# An antibody interface with a NifU C-terminal domain protein

Our target is a bacterial NIF system FeS cluster assembly NifU C-terminal domain-containing protein.

Here is the target sequence: MYEEIEAVLDEHVRPLLRTHGGDMEIVEVKDGVVRFKLKGKCAGCPAADLTTEELIQTTLMEHLPQIKQAILVQDISDELLNEARTILKMLHGG

And here is the antibody Fv we start from: VH: QVQLVQSGAEVKKPGASVKVSCKASGYTFTYSDIHWVRQAPGQGLEWMGRIFPLNSVTKYAPRLQDRVTMTRDTSTSTVYMELSSLRSEDTAVYYCARPGNSDPDIAYWGQGTTVTVSS VL: DVVMTQSPLSLPVTLGQPASISCKSSQSLQVFLGLTLLNWFQQRPGQSPRRLIYETSKRSSGVPDRFSGSGSGTDFTLKISRVEAEDVGVYYCMQSLKSPYTFGQGTRLEIK

Folding the sequences together gives this model.
């Protein structure tokens, strides 16, 4: 599981993050849920971070059907992240 | 050296199927997507879909998803694209392609396989 | 689907002169600040496509520096600073943000 997830991230996600001076790391994989942190310049803006979360989630789910979700874990509170997620879903119609 | 070598030209009748192969070399086959793109004579490019060779998971263009099947054989580092219920408008050059070495976007292309559908 | 619209569709250019090709997308191609998933390909007569530019402005390995890409959001440009005879062919933009990936109609570059 970790090996396949790392391979997908190394091939499809990390190259894009490195273009912007960023990176990421897996925090935990449990029950098909990948928890991760953003590193470098990618961290710090909830809306930009959550757009990146959506990219990572879509990429993982489209390549690894056992992945159910990807969740960003950051220094900002989970309540603030969840509020931003709700707003983003409303704006995208979902 | 990255290479994608495709099978030879095909002539088919309407209603038949065609299966085009794409043999990869010079990189780790299982970790990079393989895309298929086609080009009708004198026209532009159309993305057909992709396959992830590690686990065979596919994503197809919605316009073709009822007729296209992509498979792979890891022992020969080969991907196959099969298009069924052929029509004259399926006459095209079919390309396989893979991402760049340092980025996930389509970069390396096969030489193309001409498929002609005529009655 | 994201619609990609190129202009002009036909581009006659004098050798040594600049050329510019526009590509517009029906949706923003921005992932985050500084990352926009727009690609440019060149197809010489009788050949497979060749990637010139990825991520809007990055040149692929072996692509001459007379080719440059720019743009943001929905508006993108490929520039050739001085056209050479070997630049004859059709140029395509492609978005790689949303499935299905989609191409512009192509711009035929010819020497007049």
């Amino acid at each position: 599981m970790y090996e396949e997830i790392e391979a997908v991230l190394d091939e499809h996600v990390r190259p894009l993050l490195r273009t912007h001076g960023g990176d990421m790391e897996i925090v935990e994989v449990k029950d098909g849920v990948v928890r991760f942190k953003l590193k470098g310049k990618c961290a710090g803006c909830p809306a930009a971070d959550l757009t990146t979360e959506e990219l990572i989630q879509t990429t993982l789910m489209e390549h690894l059907p056992q992945i159910k979700q990807a969740i960003l874990v950051q220094d900002i509170s989970d309540e603030l992240l969840n509020e931003a997620r709700t707003i983003l879903k409303m704006l995208h119609g979902g | 050296q990255v290479q994608l070598v495709q099978s030879g030209a095909e002539v088919k009748k309407p209603g038949a199927s065609v299966k085009v192969s794409c043999k990869a070399s010079g990189y780790t086959f299982t970790y990079s997507d393989i895309h298929w793109v086609r080009q009708a004579p004198g026209q532009g490019l159309e993305w057909m879909g992709r396959i992830f060779p590690l686990n065979s998971v596919t994503k197809y263009a919605p316009r073709l998803q009822d007729r296209v099947t992509m498979t792979r054989d890891t022992s020969t580092s080969t991907v196959y694209m099969e298009l069924s219920s052929l029509r004259s408008e399926d006459t095209a050059v079919y390309y396989c392609a893979r991402p760049g070495n340092s980025d996930p976007d389509i970069a390396y292309w096969g030489q193309g396989t001409t498929v002609t559908v005529s009655s | 689907d994201v619609v990609m619209t190129q202009s002009p569709l036909s581009l006659p250019v004098t050798l040594g002169q600049p050329a510019s090709i526009s590509c517009k997308s029906s949706q923003s191609l921005q992932v985050f600040l500084g990352l926009t998933l727009l690609n440019w390909f060149q197809q010489r007569p009788g050949q497979s496509p060749r990637r010139l530019i990825y991520e809007t402005s990055k040149r692929s390995s072996g692509v001459p520096d007379r080719f440059s890409g720019s743009g943001s959001g929905t508006d993108f440009t490929l520039k050739i600073s001085r056209v050479e005879a070997e630049d004859v062919g059709v140029y395509y933009c492609m978005q790689s943000l949303k499935s299905p990936y989609t191409f512009g109609q192509g711009t035929r570059l010819e020497i007049k």

Every structure and every effect on binding here is a computed best guess, not a measurement.

## The heavy chain loops

We begin with HC Pro104Ala, in CDR-H3. The variant's predicted affinity for the target drops sharply. HC and LC mark the antibody's heavy and light chains, each numbered sequentially, and residues without a prefix are the target's.

HC Pro104 rests against His12 and Leu16, on a helical part of the target. With alanine, the antibody cannot be placed reliably, so we have no new contacts to read. Proline supplies both a nonpolar ring and a constrained backbone, and losing either could matter. The starting sequence remains our working design, the one each trial builds on and is judged against.

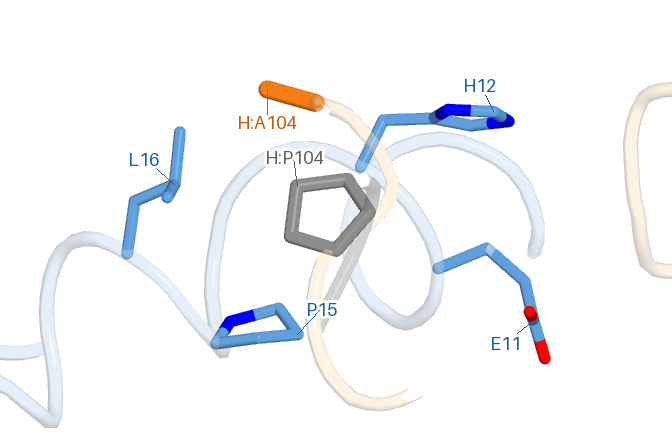
HC Pro104Ala is overlaid on the earlier design's pose, with the old side chain in gray, the new one in orange, and target Glu11, His12, Pro15 and Leu16 in blue. Here and below, any dashes link polar atoms that lie close in one sampled model; only those that persist from model to model count as bonds in the text.

The next trial pairs HC Tyr31Phe with HC Asn55His. The prediction marks the pair as strongly affinity-reducing. In the working design, HC Tyr31 lies against Ala7 and Glu11, while HC Asn55 hydrogen bonds to the backbone of His63. One edit removes a hydroxyl, and the other swaps a small amide for a ring. The resulting pose is uncertain, and we cannot divide the blame.

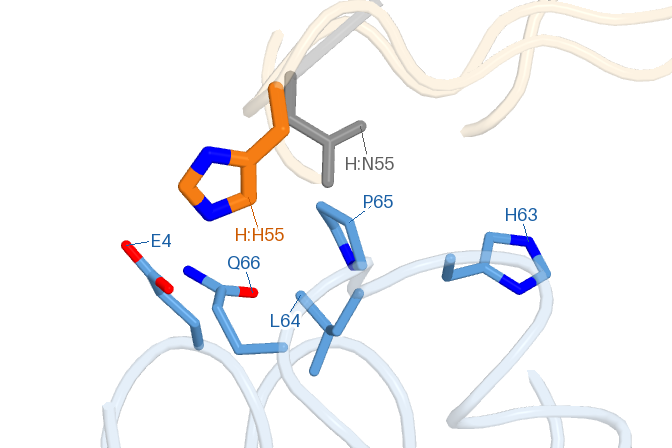
HC Asn55His appears with target Glu4, His63, Leu64, Pro65 and Gln66.

## Around Leu16, His20 and His63

Now consider LC Leu35His, in CDR-L1: predicted binding worsens. The leucine makes a hydrophobic contact with Leu16, and the histidine variant gives no dependable pose. Perhaps a rigid, polar ring fits this spot poorly.

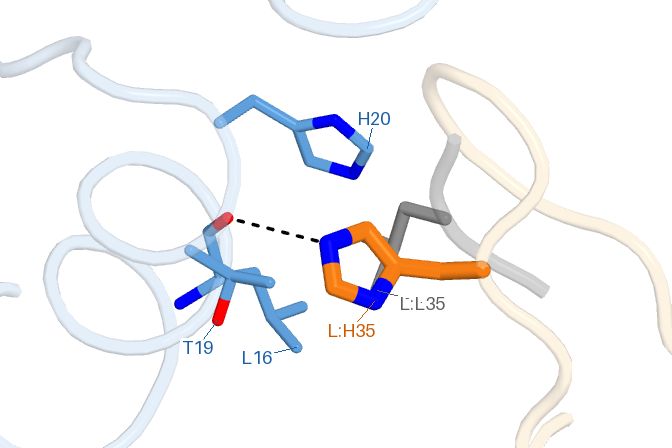
LC Leu35His is shown beside target Leu16, Thr19 and His20.

At the same position, LC Leu35Thr leaves modelled binding about the same. Threonine trades the Leu16 contact for a hydrogen bond to His20. Elsewhere, LC Phe32 picks up Leu16 and Leu55, HC Pro99 meets Glu11, and HC Lys59 loses its salt bridge to Glu62. These changes seem to cancel, so polarity alone is unlikely to be histidine's problem. The working design keeps leucine.

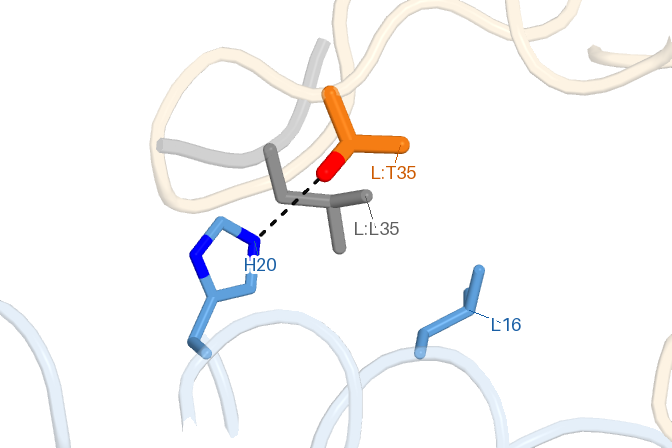
Here is LC Leu35Thr with target Leu16 and His20.

Over in CDR-H2, we try HC Val57Leu. This variant's computed affinity decreases. Valine sits against Pro65, in a target loop, whereas leucine leaves the placement of the antibody unclear. Both are hydrophobic, which suggests that length or branching matters here.

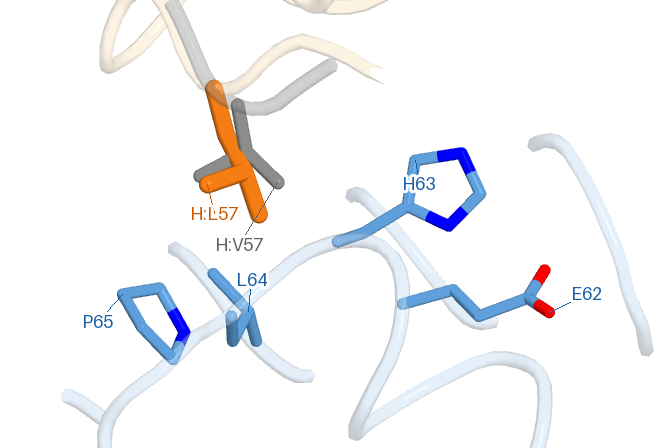
HC Val57Leu is drawn with target Glu62, His63, Leu64 and Pro65.

Back in CDR-L1, LC Phe32Arg is predicted to be severely affinity-reducing. The phenyl ring lies against Leu17 and His20, and with arginine no trustworthy complex emerges. A plausible reading is that a flexible, charged side chain cannot replace an aromatic face on this partly hydrophobic patch.

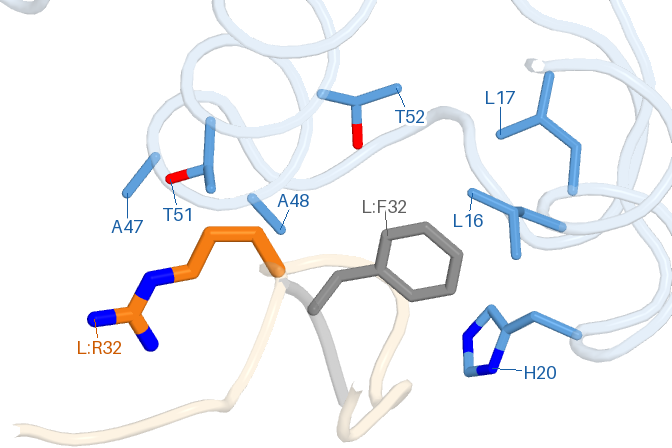
LC Phe32Arg is laid onto the earlier design's pose, among target residues including Leu16, Leu17, His20 and Thr52.

Next come HC Leu54Ile and LC Glu55Asp together: binding is expected to worsen. Beforehand, HC Leu54 touches Glu4, while LC Glu55, in CDR-L2, leans on Leu16 and hydrogen bonds to Thr19. Afterward, the pose is too uncertain to interpret. Aspartate may fall short of Thr19, or isoleucine may sit awkwardly, but this trial cannot separate the two.

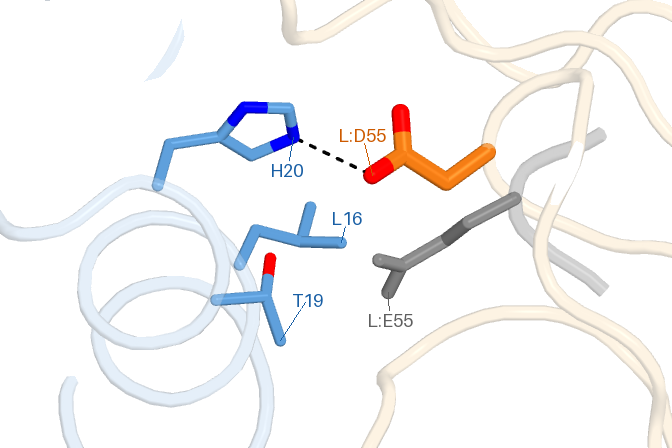
LC Glu55Asp appears alongside target Leu16, Thr19 and His20.

In CDR-H1, HC Asp33Gln makes predicted binding much weaker. The aspartate contacts His12 and hydrogen bonds to His63, while the glutamine variant has no convincing placement. Glutamine is longer and uncharged, so I infer that a short carboxylate suits these histidines better.

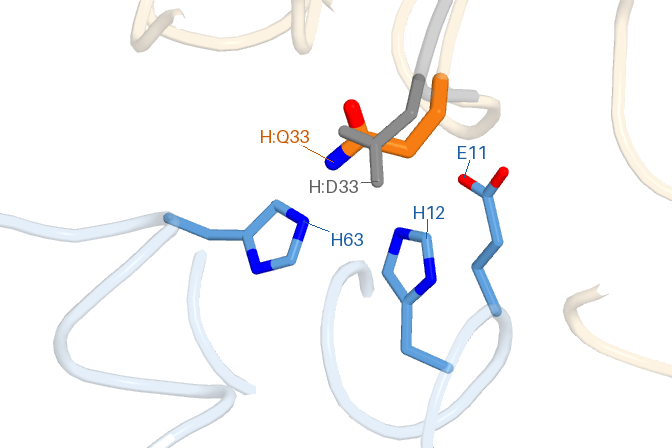
HC Asp33Gln is shown with target Glu11, His12 and His63.

## CDR-H1, CDR-L1 and their neighboring loops

This trial combines HC Tyr31Arg with LC Leu33Phe. The variant's predicted affinity increases. HC Arg31 keeps the tyrosine's contacts with Ala7 and Glu11 and adds a salt bridge to Asp10. LC Phe33 keeps the backbone hydrogen bond to His20 and now also lies against His20, Cys42, Cys45 and Ala48. Around them, HC Arg50 and HC Val57 gain contact with His63, and LC Phe32 with Leu16.

Both edits make chemical sense: a positive charge meets an acidic helix, and a ring covers a largely nonpolar patch. Neither can take the credit alone, and both enter the working design.

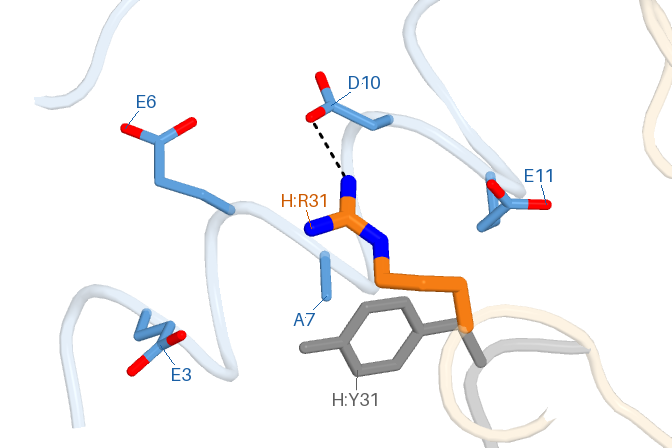
HC Tyr31Arg is drawn with target Glu3, Glu6, Ala7, Asp10 and Glu11.

On that background, we try HC Pro104Ile. The computed verdict is affinity-reducing. Isoleucine retains His12 and Leu16 and even reaches Pro15, while HC Asp33 gains contact with His12 and HC Arg50 comes off His63. So touching more of the target is no guarantee. Together with alanine, this suggests that proline's value lies in shaping the loop.

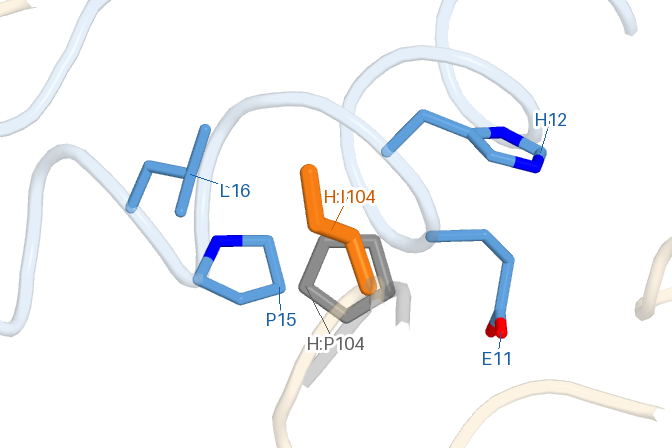
Here is HC Pro104Ile with target Glu11, His12, Pro15 and Leu16.

Turn now to HC Phe52Tyr, in CDR-H2: modelled binding worsens greatly. Either ring sits against Val8 and His63, so the direct contacts do not explain it. Elsewhere, though, HC Arg50 loses His63, HC Leu54 loses Glu4, and LC Leu37 loses Leu16. The added hydroxyl may be hard to accommodate, nudging the wider interface out of place.

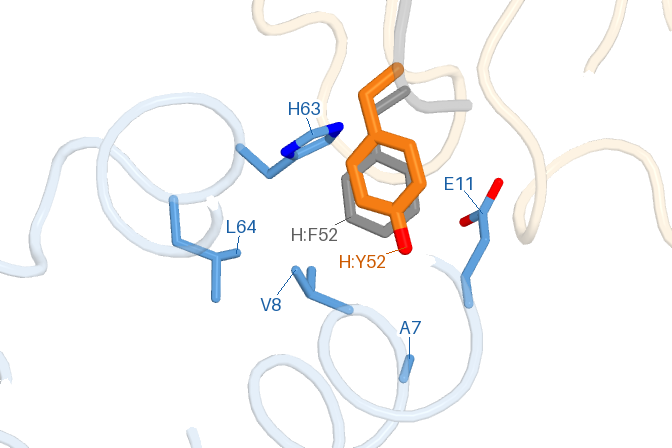
HC Phe52Tyr appears among target Ala7, Val8, Glu11, His63 and Leu64.

In CDR-L1, LC Val31Ile makes predicted binding stronger. In the working design, valine only grazes Thr51. Isoleucine, one carbon larger, brushes Leu16, Thr51 and Leu55, while LC Leu37 loses its contact with Leu16. The edit may fill a little hydrophobic space, though such light contacts are thin evidence. We carry it forward.

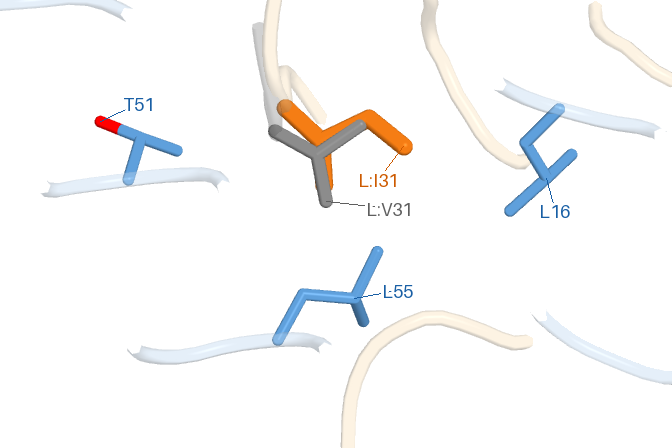
LC Val31Ile is shown with target Leu16, Thr51 and Leu55.

We return to CDR-H1 with HC Arg31Asn. The variant's expected affinity falls. At this point, arginine rests on Ala7 and forms salt bridges with both Asp10 and Glu11. Asparagine only skims Ala7 and Glu11, presumably lacking the reach and charge this acidic surface favors. Arginine stays.

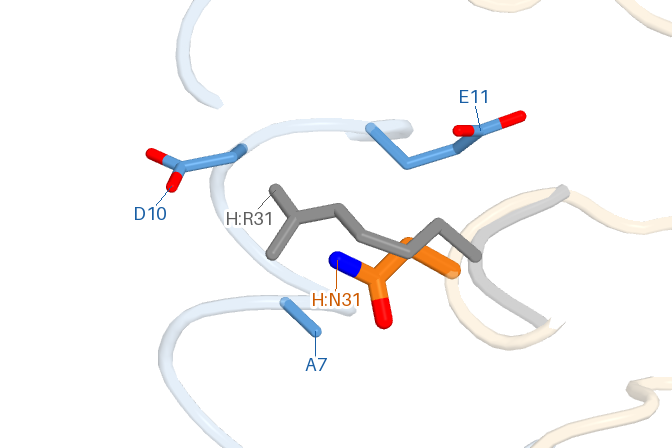
HC Arg31Asn is drawn beside target Ala7, Asp10 and Glu11.

On the other chain, LC Phe33Asn is modelled as affinity-reducing. The ring covers His20, Cys42 and Ala48, whereas asparagine makes only glancing contact with His20. LC Leu35 gains contact with His20, and HC Arg50 exchanges its His63 contact and its hydrogen bond to the Glu62 backbone for a salt bridge with Glu62. Apparently these shifts do not repay the lost aromatic surface.

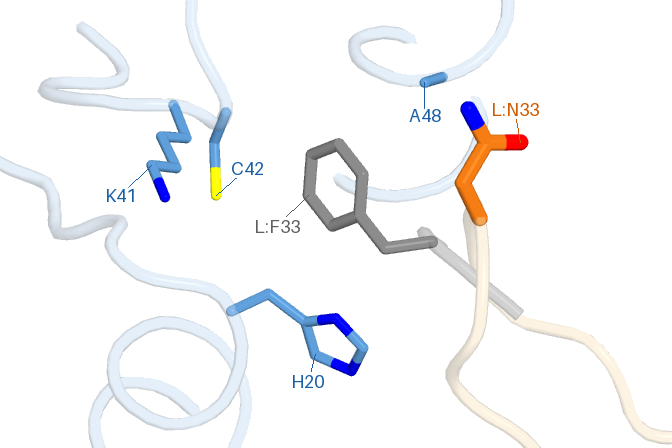
LC Phe33Asn appears with target His20, Lys41, Cys42 and Ala48.

## CDR-H2, CDR-H3 and the cysteine patch

Our next edit is HC Val57Lys: binding is predicted to worsen substantially. Valine contacts His63 and Pro65, while lysine lies along Glu62 and His63 and gives up Pro65. You might expect it to form a salt bridge with Glu62, but it is HC Arg50 that gains one, while LC Leu35 picks up His20. As with leucine, a longer side chain seems a poor substitute for compact valine.

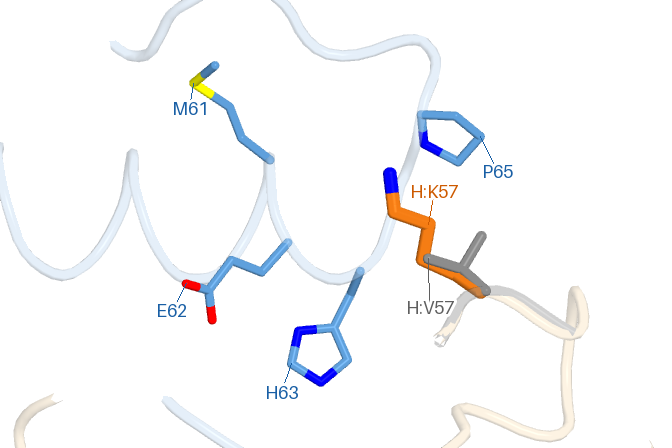
HC Val57Lys is shown with target Met61, Glu62, His63 and Pro65.

In CDR-H3, HC Asp105Gln makes computed binding stronger. Aspartate has no consistent contact with the target, and glutamine just brushes Leu16. Meanwhile, the hydrogen bonds from HC Ser32 to Glu11 and from LC Glu55 to Thr19 disappear, so the contacts do not account for the gain. Removing a negative charge near an acidic target might help, but that is conjecture. The edit joins the working design.

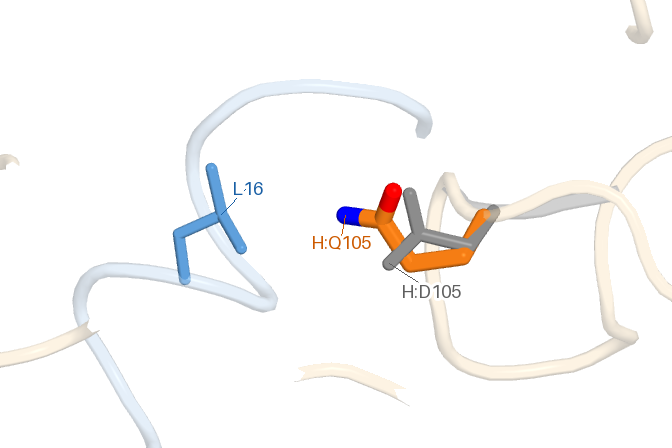
Here is HC Asp105Gln beside target Leu16.

Now take LC Phe33Gly. The variant's modelled affinity decreases. Phenylalanine spans His20, Cys42, Cys45 and Ala48, while glycine, with no side chain, hardly meets even His20. HC Arg50 again gains a salt bridge to Glu62. Like asparagine, glycine points to the value of covering this patch, and we keep the ring.

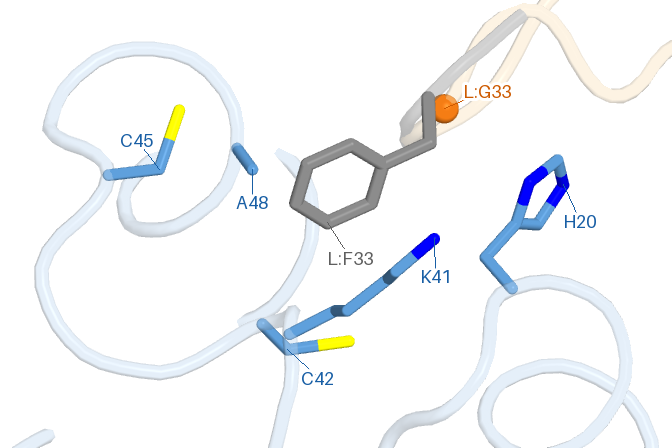
LC Phe33Gly is drawn with target His20, Lys41, Cys42, Cys45 and Ala48.

In CDR-H2, we try HC Asn55Gln. The prediction labels it strongly affinity-reducing. Asparagine hydrogen bonds to the backbone of His63, but the same amide, one methylene farther out, bonds to Glu4 instead. HC Arg31 loses its salt bridge to Asp10, HC Arg50 trades its hold on His63 and the Glu62 backbone for the Glu62 salt bridge, and LC Ile31 settles against Leu16. The shorter side chain seems to help keep the interface in register.

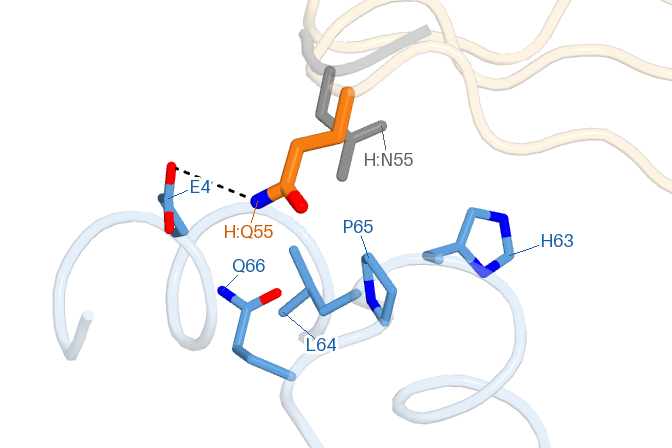
HC Asn55Gln appears with target Glu4, His63, Leu64, Pro65 and Gln66.

## The interface as a whole

The best design of the series carries HC Tyr31Arg, HC Asp105Gln, LC Val31Ile and LC Leu33Phe, and it is predicted to bind far better than the start, with a confidently modelled interface.

Here is its sequence: VH: QVQLVQSGAEVKKPGASVKVSCKASGYTFTRSDIHWVRQAPGQGLEWMGRIFPLNSVTKYAPRLQDRVTMTRDTSTSTVYMELSSLRSEDTAVYYCARPGNSDPQIAYWGQGTTVTVSS VL: DVVMTQSPLSLPVTLGQPASISCKSSQSLQIFFGLTLLNWFQQRPGQSPRRLIYETSKRSSGVPDRFSGSGSGTDFTLKISRVEAEDVGVYYCMQSLKSPYTFGQGTRLEIK

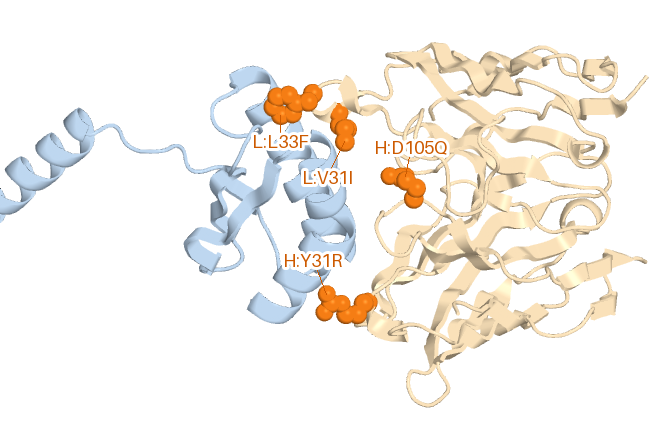
The whole final complex has the target in pale blue and the antibody in pale orange, with orange spheres for the side chains that differ from the start.

So what does this target want? Along its N-terminal helical stretch, the predictions favor a long, positive side chain at HC 31 to meet Asp10 and Glu11, and proline at HC 104 against His12 and Leu16. Next door, at HC 105, they prefer glutamine to aspartate, for reasons that remain unclear.

Around His63, they favor a precise fit: a short carboxylate at HC 33, a plain phenyl ring at HC 52, asparagine at HC 55 to bond with the target backbone, and compact valine at HC 57 against Pro65.

From CDR-L1, they favor hydrophobic cover: phenylalanine at LC 32 over Leu16, Leu17, Thr52 and Leu55, another at LC 33 over His20, Cys42, Cys45 and Ala48, and isoleucine rather than valine at LC 31. LC 35 accepts leucine or threonine more readily than histidine.

Finally, the predictions argue against swapping those light chain rings for small or charged residues, and against enlarging the side chains around His63, where even an extra hydroxyl or methylene carries a large predicted cost.